# Minibinder variants against a bacterial recombinase catalytic domain

The target is a bacterial protein containing a resolvase/invertase-type recombinase catalytic domain, and the sequence used here may cover only that domain. The site spans helices, strands and loops, with both charged and nonpolar side chains.

Target sequence: MKAYFYCRVAHDDSFSLEQQAAKLRRYAEQAGYTIVGVAAEHGSGLTLDRPALQELTEAVLAGKVDVVLVNSLDRLGRDWGMTKQYIDLLTEHKVKLLCVRERMMIDSSSFSPFFT

Starting design, a 90-residue helical minibinder: SEEMFGDRVDEAEARGDYLEAIRLLALILLQMFKGYSEANGIPLDSEEGKRLFRALLAQFQNVAKEYPVDVSNAELERLFRALMEEVKAQ

Structure prediction before any mutation:
């Protein structure tokens, strides 16, 4: 599976972004995923207007991604309506969201505990 | 500045407040559960809603065991159910 990482912090904290990416890489390597990209940024979880999220979105639209990995669901967004909109976009392109801390794989129609 | 539940979990872990980290993890899961159930038309008191809740509780208990704190599954279930009532009241 082709995996794309998304990492975000609300405050300027490059070390926290590196820790998120390291956790996601360890999981992806253990699962045998092919890492096809990493998007990391400092930005507000209250908007989808984020440059690194847009890089991820472009890769999704181009068909380069099978699964998006985030350290936790709230890295994608803090508002459920907005987060659901993004999950629906992923599902339209047959991409699932994997939340590593919660050990869950998500799309618009299913929500499954994922034991790792 | 904006706070994230994930950032708050990280901060709680860094200061050794593992019960707070566990509580925040539960809130992340329960808010997602409520939003997912509403979006898919799954009544929380239906058989499917109850099955999903029990699966989510089991996942919460498994993840919580990775924290260096001595809490039982019964205590974790009591916490998870109390927080679900708070989330439902929103």
């Amino acid at each position: 599976m082709k995996a794309y990482f998304y990492c975000r912090v609300a405050h300027d904290d490059s070390f926290s972004l590196e820790q998120q990416a390291a956790k996601l890489r360890r999981y992806a390597e253990q699962a045998g995923y092919t890492i096809v990209g990493v998007a990391a940024e400092h930005g507000s979880g209250l908007t989808l207007d984020r440059p690194a999220l847009q890089e991820l979105t472009e890769a999704v639209l181009a068909g380069k991604v099978d699964v998006v990995l985030v350290n936790s669901l709230d890295r994608l967004g803090r508002d459920w309506g907005m987060t659901k909109q993004y999950i629906d976009l992923l599902t339209e392109h047959k991409v699932k969201l994997l939340c590593v801390r919660e050990r869950m794989m998500i799309d618009s129609s299913s929500f499954s505990p994922f034991f790792t | 500045s904006e706070e994230m539940f994930g950032d708050r979990v990280d901060e709680a872990e860094a200061r050794g407040d593992y019960l707070e980290a566990i509580r925040l993890l539960a809130l992340i899961l329960l808010q997602m559960f409520k939003g997912y159930s509403e979006a898919n038309g799954i009544p929380l008191d239906s058989e499917e809603g109850k099955r999903l809740f029990r699966a989510l509780l089991a996942q919460f208990q498994n993840v919580a065991k990775e924290y260096p704190v001595d809490v039982s599954n019964a205590e974790l279930e009591r916490l998870f159910r109390a927080l679900m009532e708070e989330v439902k009241a929103q």

All structures and outcomes here come from comparing computed predictions, not from measurements. Each variant is made from, and judged against, the best design up to that point, called the parent. Substitutions always refer to the binder.

## The binder's N-terminal loop and helices

Applied to the starting design, G6K, I28V and V63T together are predicted to disfavor binding. They add a positive charge to helix 1, shorten a nonpolar side chain in helix 2 and put a hydroxyl on helix 3. Neither design can be placed reliably on the target, so contacts cannot explain the result.

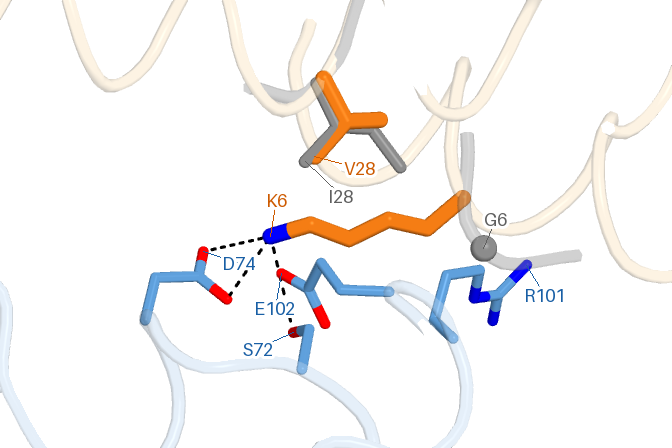
G6K and I28V near target S72, D74, R101 and E102, with the parent overlaid on the variant's pose, old side chains gray, new ones orange and target residues blue. Only one of the repeated predictions is pictured each time, with dashes for its possible hydrogen bonds; the text follows the consensus of the predictions, so the two can differ.

After G6R alone, modelled binding moves downward relative to the parent. A long, positive side chain may be unwelcome at this point in helix 1, although there is no trustworthy pose to support that inference.

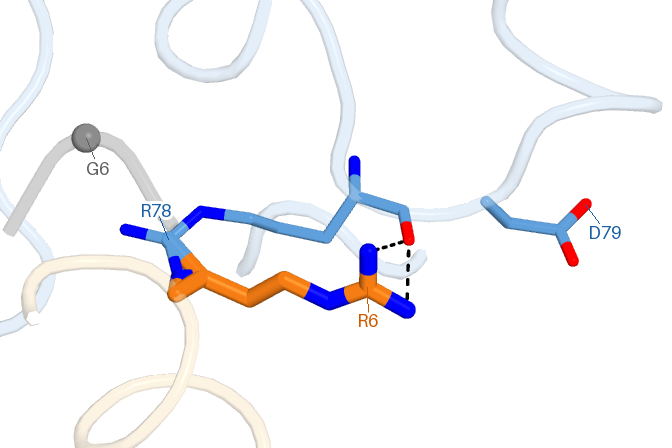
G6R near target R78 and D79, with the parent overlaid on the variant's pose.

Adding E2P should make binding no different. Proline removes a negative charge and restricts the backbone of the N-terminal loop, but the binder's placement stays uncertain and the parent is kept.

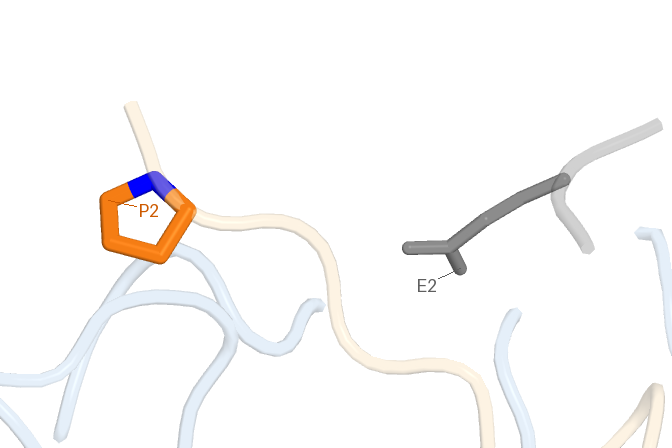
E2P, with the parent overlaid on the variant's pose and no target residue near enough to draw.

The next variant combines E2D, F5L and D10E, and predicted binding is essentially unaffected. Both acidic positions keep their charge, and position 5 in helix 1 stays nonpolar. No dependable binding mode emerges, and the set is not carried forward.

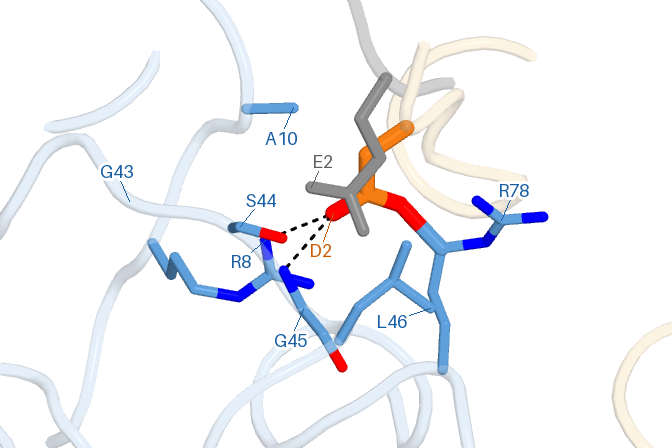
E2D with target residues including R8, A10, S44 and R78.

Together, D7Y, A39L and A55G disfavor binding in the prediction. Helix 1 trades an acid for an aromatic ring, helix 2 gains bulk, and helix 3 gains a glycine, which tends to destabilize helices. Any of these could be responsible, and the pose is too uncertain to tell.

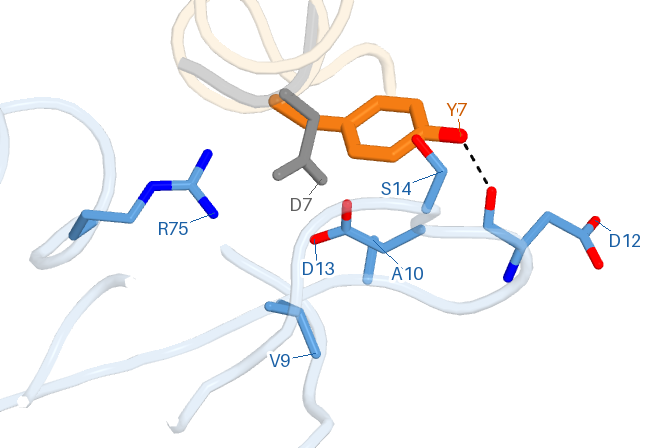
D7Y with target residues including V9, A10, D12 and R75.

With A55E, computed binding moves neither up nor down. Glutamate is generally comfortable in a helix, which may be why helix 3 tolerates it, but there are no reliable contacts to inspect.

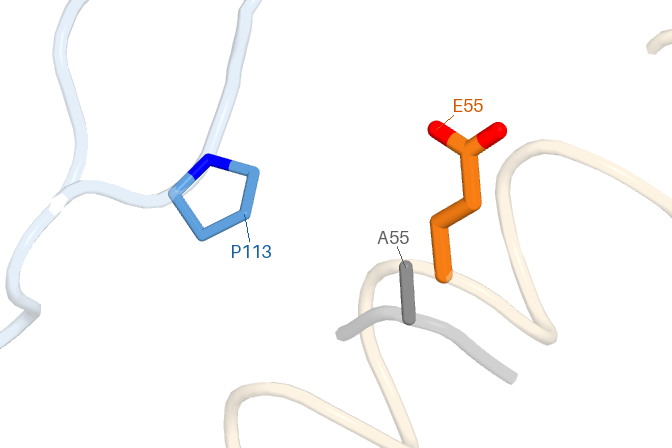
A55E beside target P113.

Introducing M4K, D7F and V63E is expected to make binding weaker. Nonpolar residues in the N-terminal loop and helix 3 become charged, while helix 1 loses an acid. The complex remains poorly defined, and this variant cannot separate their effects.

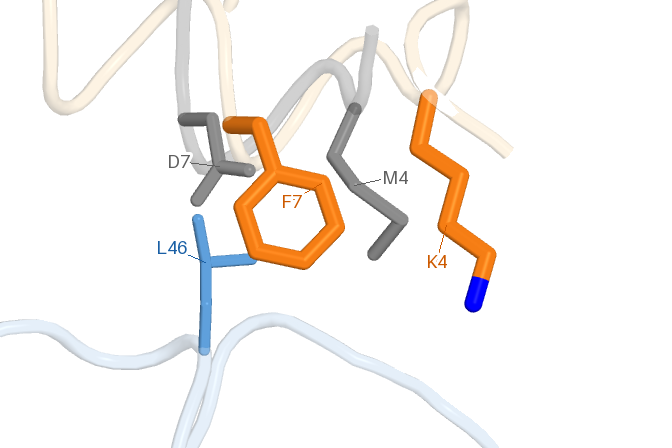
M4K and D7F near target L46, with the parent overlaid on the variant's pose.

Here V63E is examined alone, and predicted binding is diminished. It may therefore account for some of the preceding loss. A preference for a nonpolar residue at binder position 63 would also fit the variant containing V63T, though no settled pose backs this up.

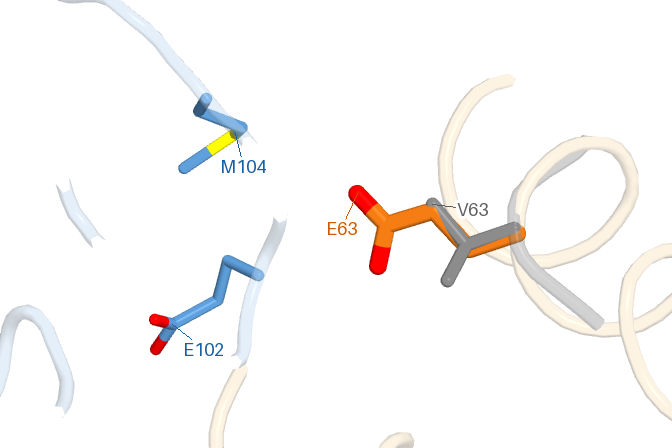
V63E near target E102 and M104, with the parent overlaid on the variant's pose.

S1Q is binding-neutral in the model. It exchanges one uncharged polar residue for another at the tip of the chain and leaves the docking unresolved. The starting design is still the parent.

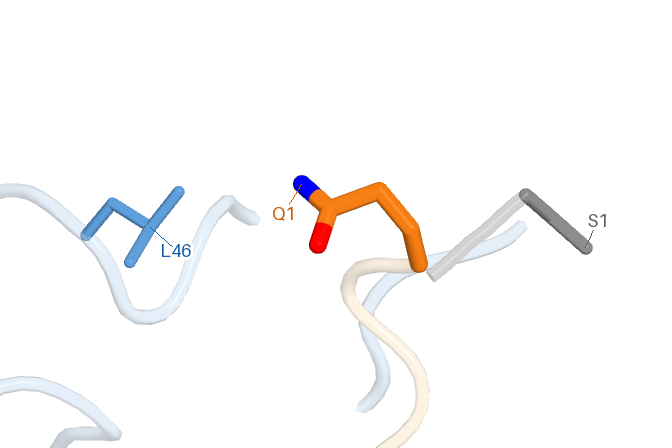
S1Q near target L46, with the parent overlaid on the variant's pose.

## The middle of helix 2

After M32F, predicted binding moves upward. The binder now takes a well-defined position, with F32 nestled against target L73, W80, M104, I106 and F111. A rigid aromatic ring plausibly fills this hydrophobic patch better than flexible methionine does. This variant becomes the parent.

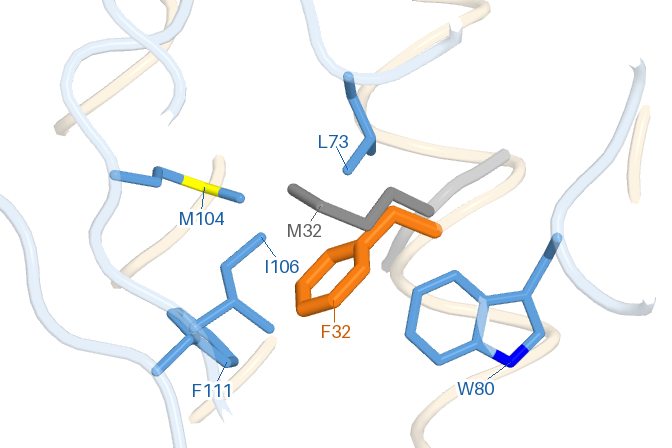
M32F among target L73, W80, M104, I106 and F111.

Adding G35E is expected to weaken binding. The glycine only grazes target W80, whereas glutamate rests against it. Elsewhere, however, binder M4, I28 and L56 lose their contacts with target A10, L73 and F111, respectively. The larger side chain seems to act as a wedge, shifting the rest of the interface, and G35 is retained.

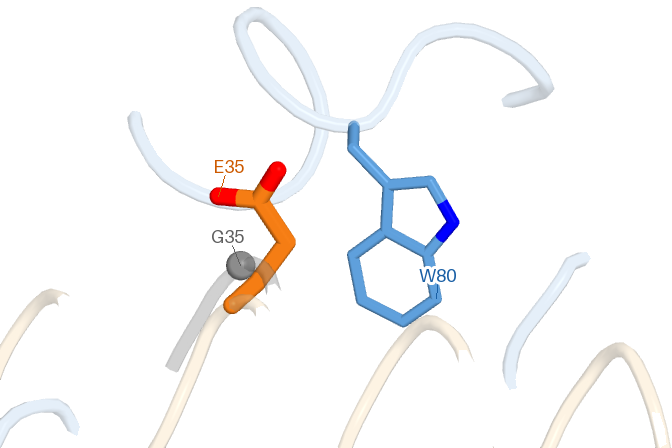
G35E beside target W80.

## The N-terminal loop, helix 1 and neighboring helix 2

When M4K is tested alone, modelled binding is diminished. In the parent, M4 lies against target R8 and A10, but with lysine the binder no longer docks convincingly. Lost nonpolar packing and a positive charge close to target R8 are both plausible causes. M4 stays.

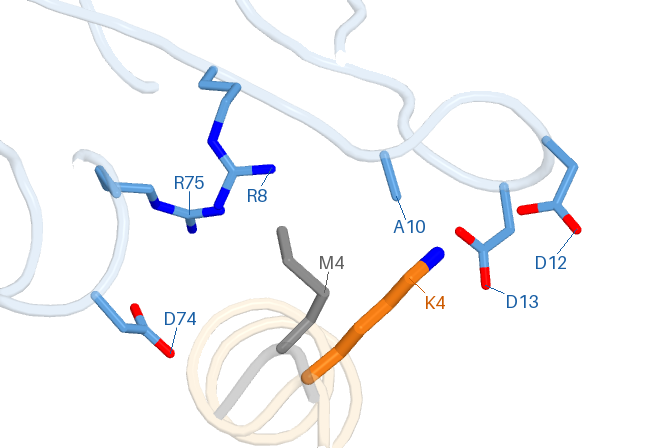
M4K near target R8, A10, D74 and R75, with the variant overlaid on the parent's pose.

Applied to the parent, G6S is predicted to favor binding strongly. Glycine hydrogen-bonds to target D74 through its backbone. Serine keeps that bond and adds side-chain hydrogen bonds to target D74 and R75. Binder M4 also gains contact with target D74, and binder D10 forms a salt bridge with target K23.

A small hydroxyl-bearing side chain appears to suit this charged surface. The earlier losses with lysine and arginine at this position fit that reading, although both came in a binder lacking F32, and lysine was not tested alone. G6S is carried forward.

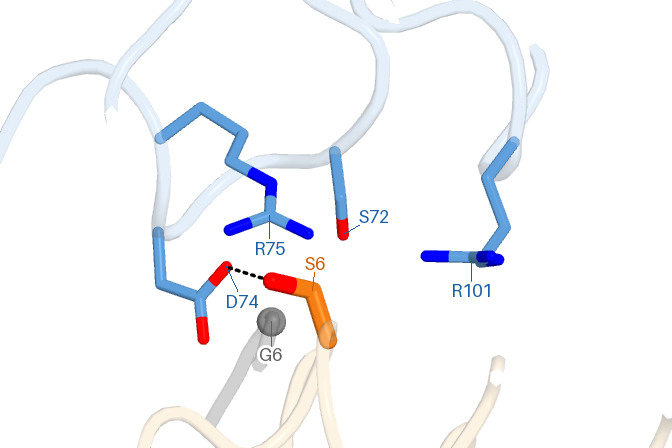
G6S with target S72, D74, R75 and R101.

With S6F, I28M and L29H, computed binding moves sharply downward. F6 lies against target Q20 and N71, and the hydrogen bonds from position 6 to target D74 and R75 disappear. Binder M4 also parts from target R8 and D74, and binder D7 loses its salt bridge with target R75.

On helix 2, M28 still touches target E102 but exchanges target L73 for R101. Binder H29 keeps the leucine's contact with target E102 and adds a hydrogen bond to its backbone. Disruption of the polar network around position 6 is a likely cause of the loss, but no substitution is isolated here. The parent is unchanged.

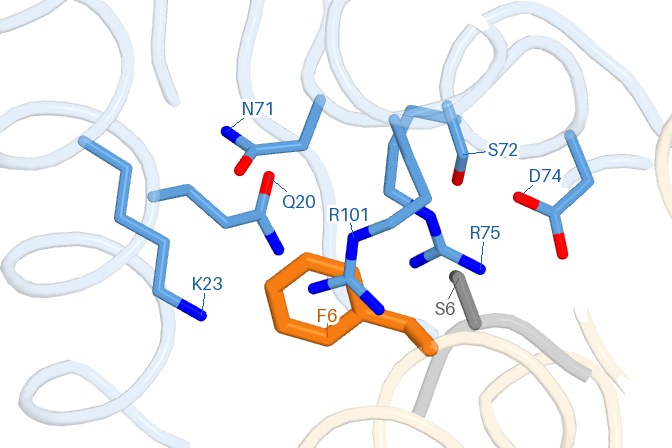
S6F with target residues including Q20, N71, D74 and R75.

## Helix 3 and the start of helix 1

Adding F5L, L52R and N62R is expected to make binding much tighter. L5 preserves the phenylalanine's backbone hydrogen bond to target D74. R52 lies against target F111, as leucine does, and also hydrogen-bonds to the backbone of target S109. R62 reaches target F115, whereas asparagine has no consistent partner. Elsewhere, binder M4, F33 and Y36 gain contacts with target V9, F111 and I106, respectively, while binder I28 leaves target E102.

Arginine may suit these helix 3 positions because its long side chain can lie along an aromatic ring and still donate hydrogen bonds. F5L appeared earlier in a neutral combination, but on a different parent, so the credit belongs to the set. All three are carried forward.

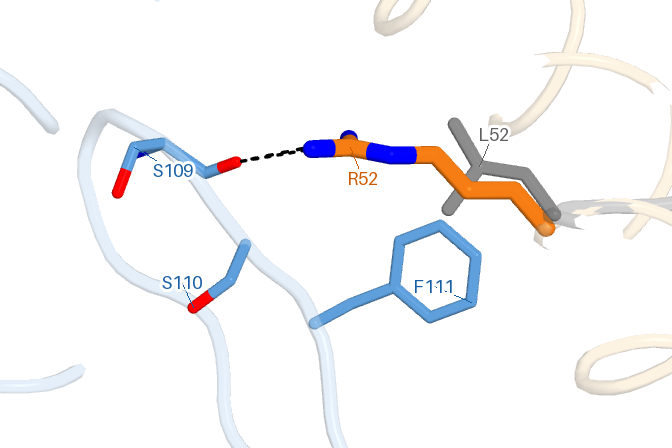
L52R with target S109, S110 and F111.

Here L56A is examined, and predicted binding is about the same. Leucine contacts target M104 and F111, while alanine only brushes F111. Binder F33 and R62 lose their respective contacts with target F111 and F115, but binder N40 settles against target K84 and binder A55 against target F111. These gains may offset the losses. The parent keeps L56.

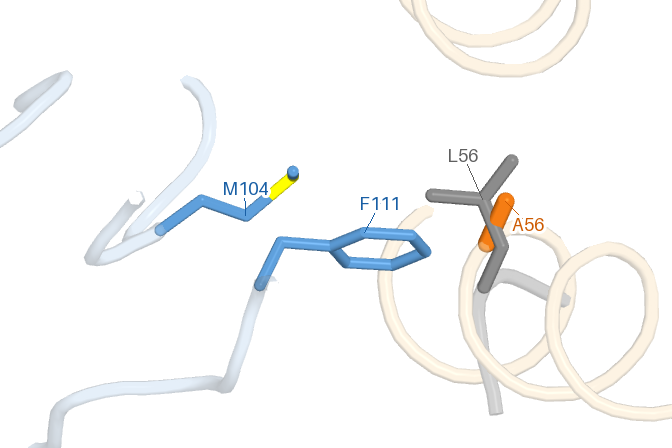
L56A with target M104 and F111.

## The whole interface

The best design carries F5L, G6S, M32F, L52R and N62R. It is predicted to bind far better than the starting design, with a confidently modelled interface.

Final sequence: SEEMLSDRVDEAEARGDYLEAIRLLALILLQFFKGYSEANGIPLDSEEGKRRFRALLAQFQRVAKEYPVDVSNAELERLFRALMEEVKAQ

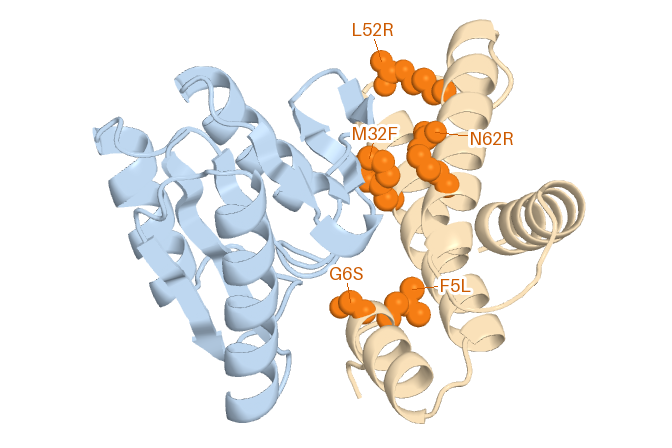
The final complex, with the target pale blue, the binder pale orange and the side chains that differ from the start as orange spheres.

The predictions favor a binder that engages both a hydrophobic patch and a charged surface. The patch formed by target L73, W80, M104, I106 and F111 prefers phenylalanine to methionine at binder position 32, with nonpolar I28, F33 and L56 around it. Binder Y36, never varied, adds packing and hydrogen bonds to the target backbone from D107 to S110. At the rim, arginines at binder positions 52 and 62 are favored as a set with L5, while position 56 tolerates alanine.

The charged surface favors a small hydrogen-bonding serine at binder position 6, facing target D74 and R75, and nonpolar methionine at position 4. Acidic binder residues complement the target's basic ones in the final model: E2 pairs with target R8 and R78, D7 with target R75, D10 with target K23, R75 and R101, E13 with target R101, and E66 with target R103. Their individual contributions are untested in this pose.

The predictions argue against long or bulky side chains at binder position 6, lysine at 4, glutamate in place of the glycine at 35, and glutamate in place of the valine at 63, which rests against target E102 and R103 in the final complex.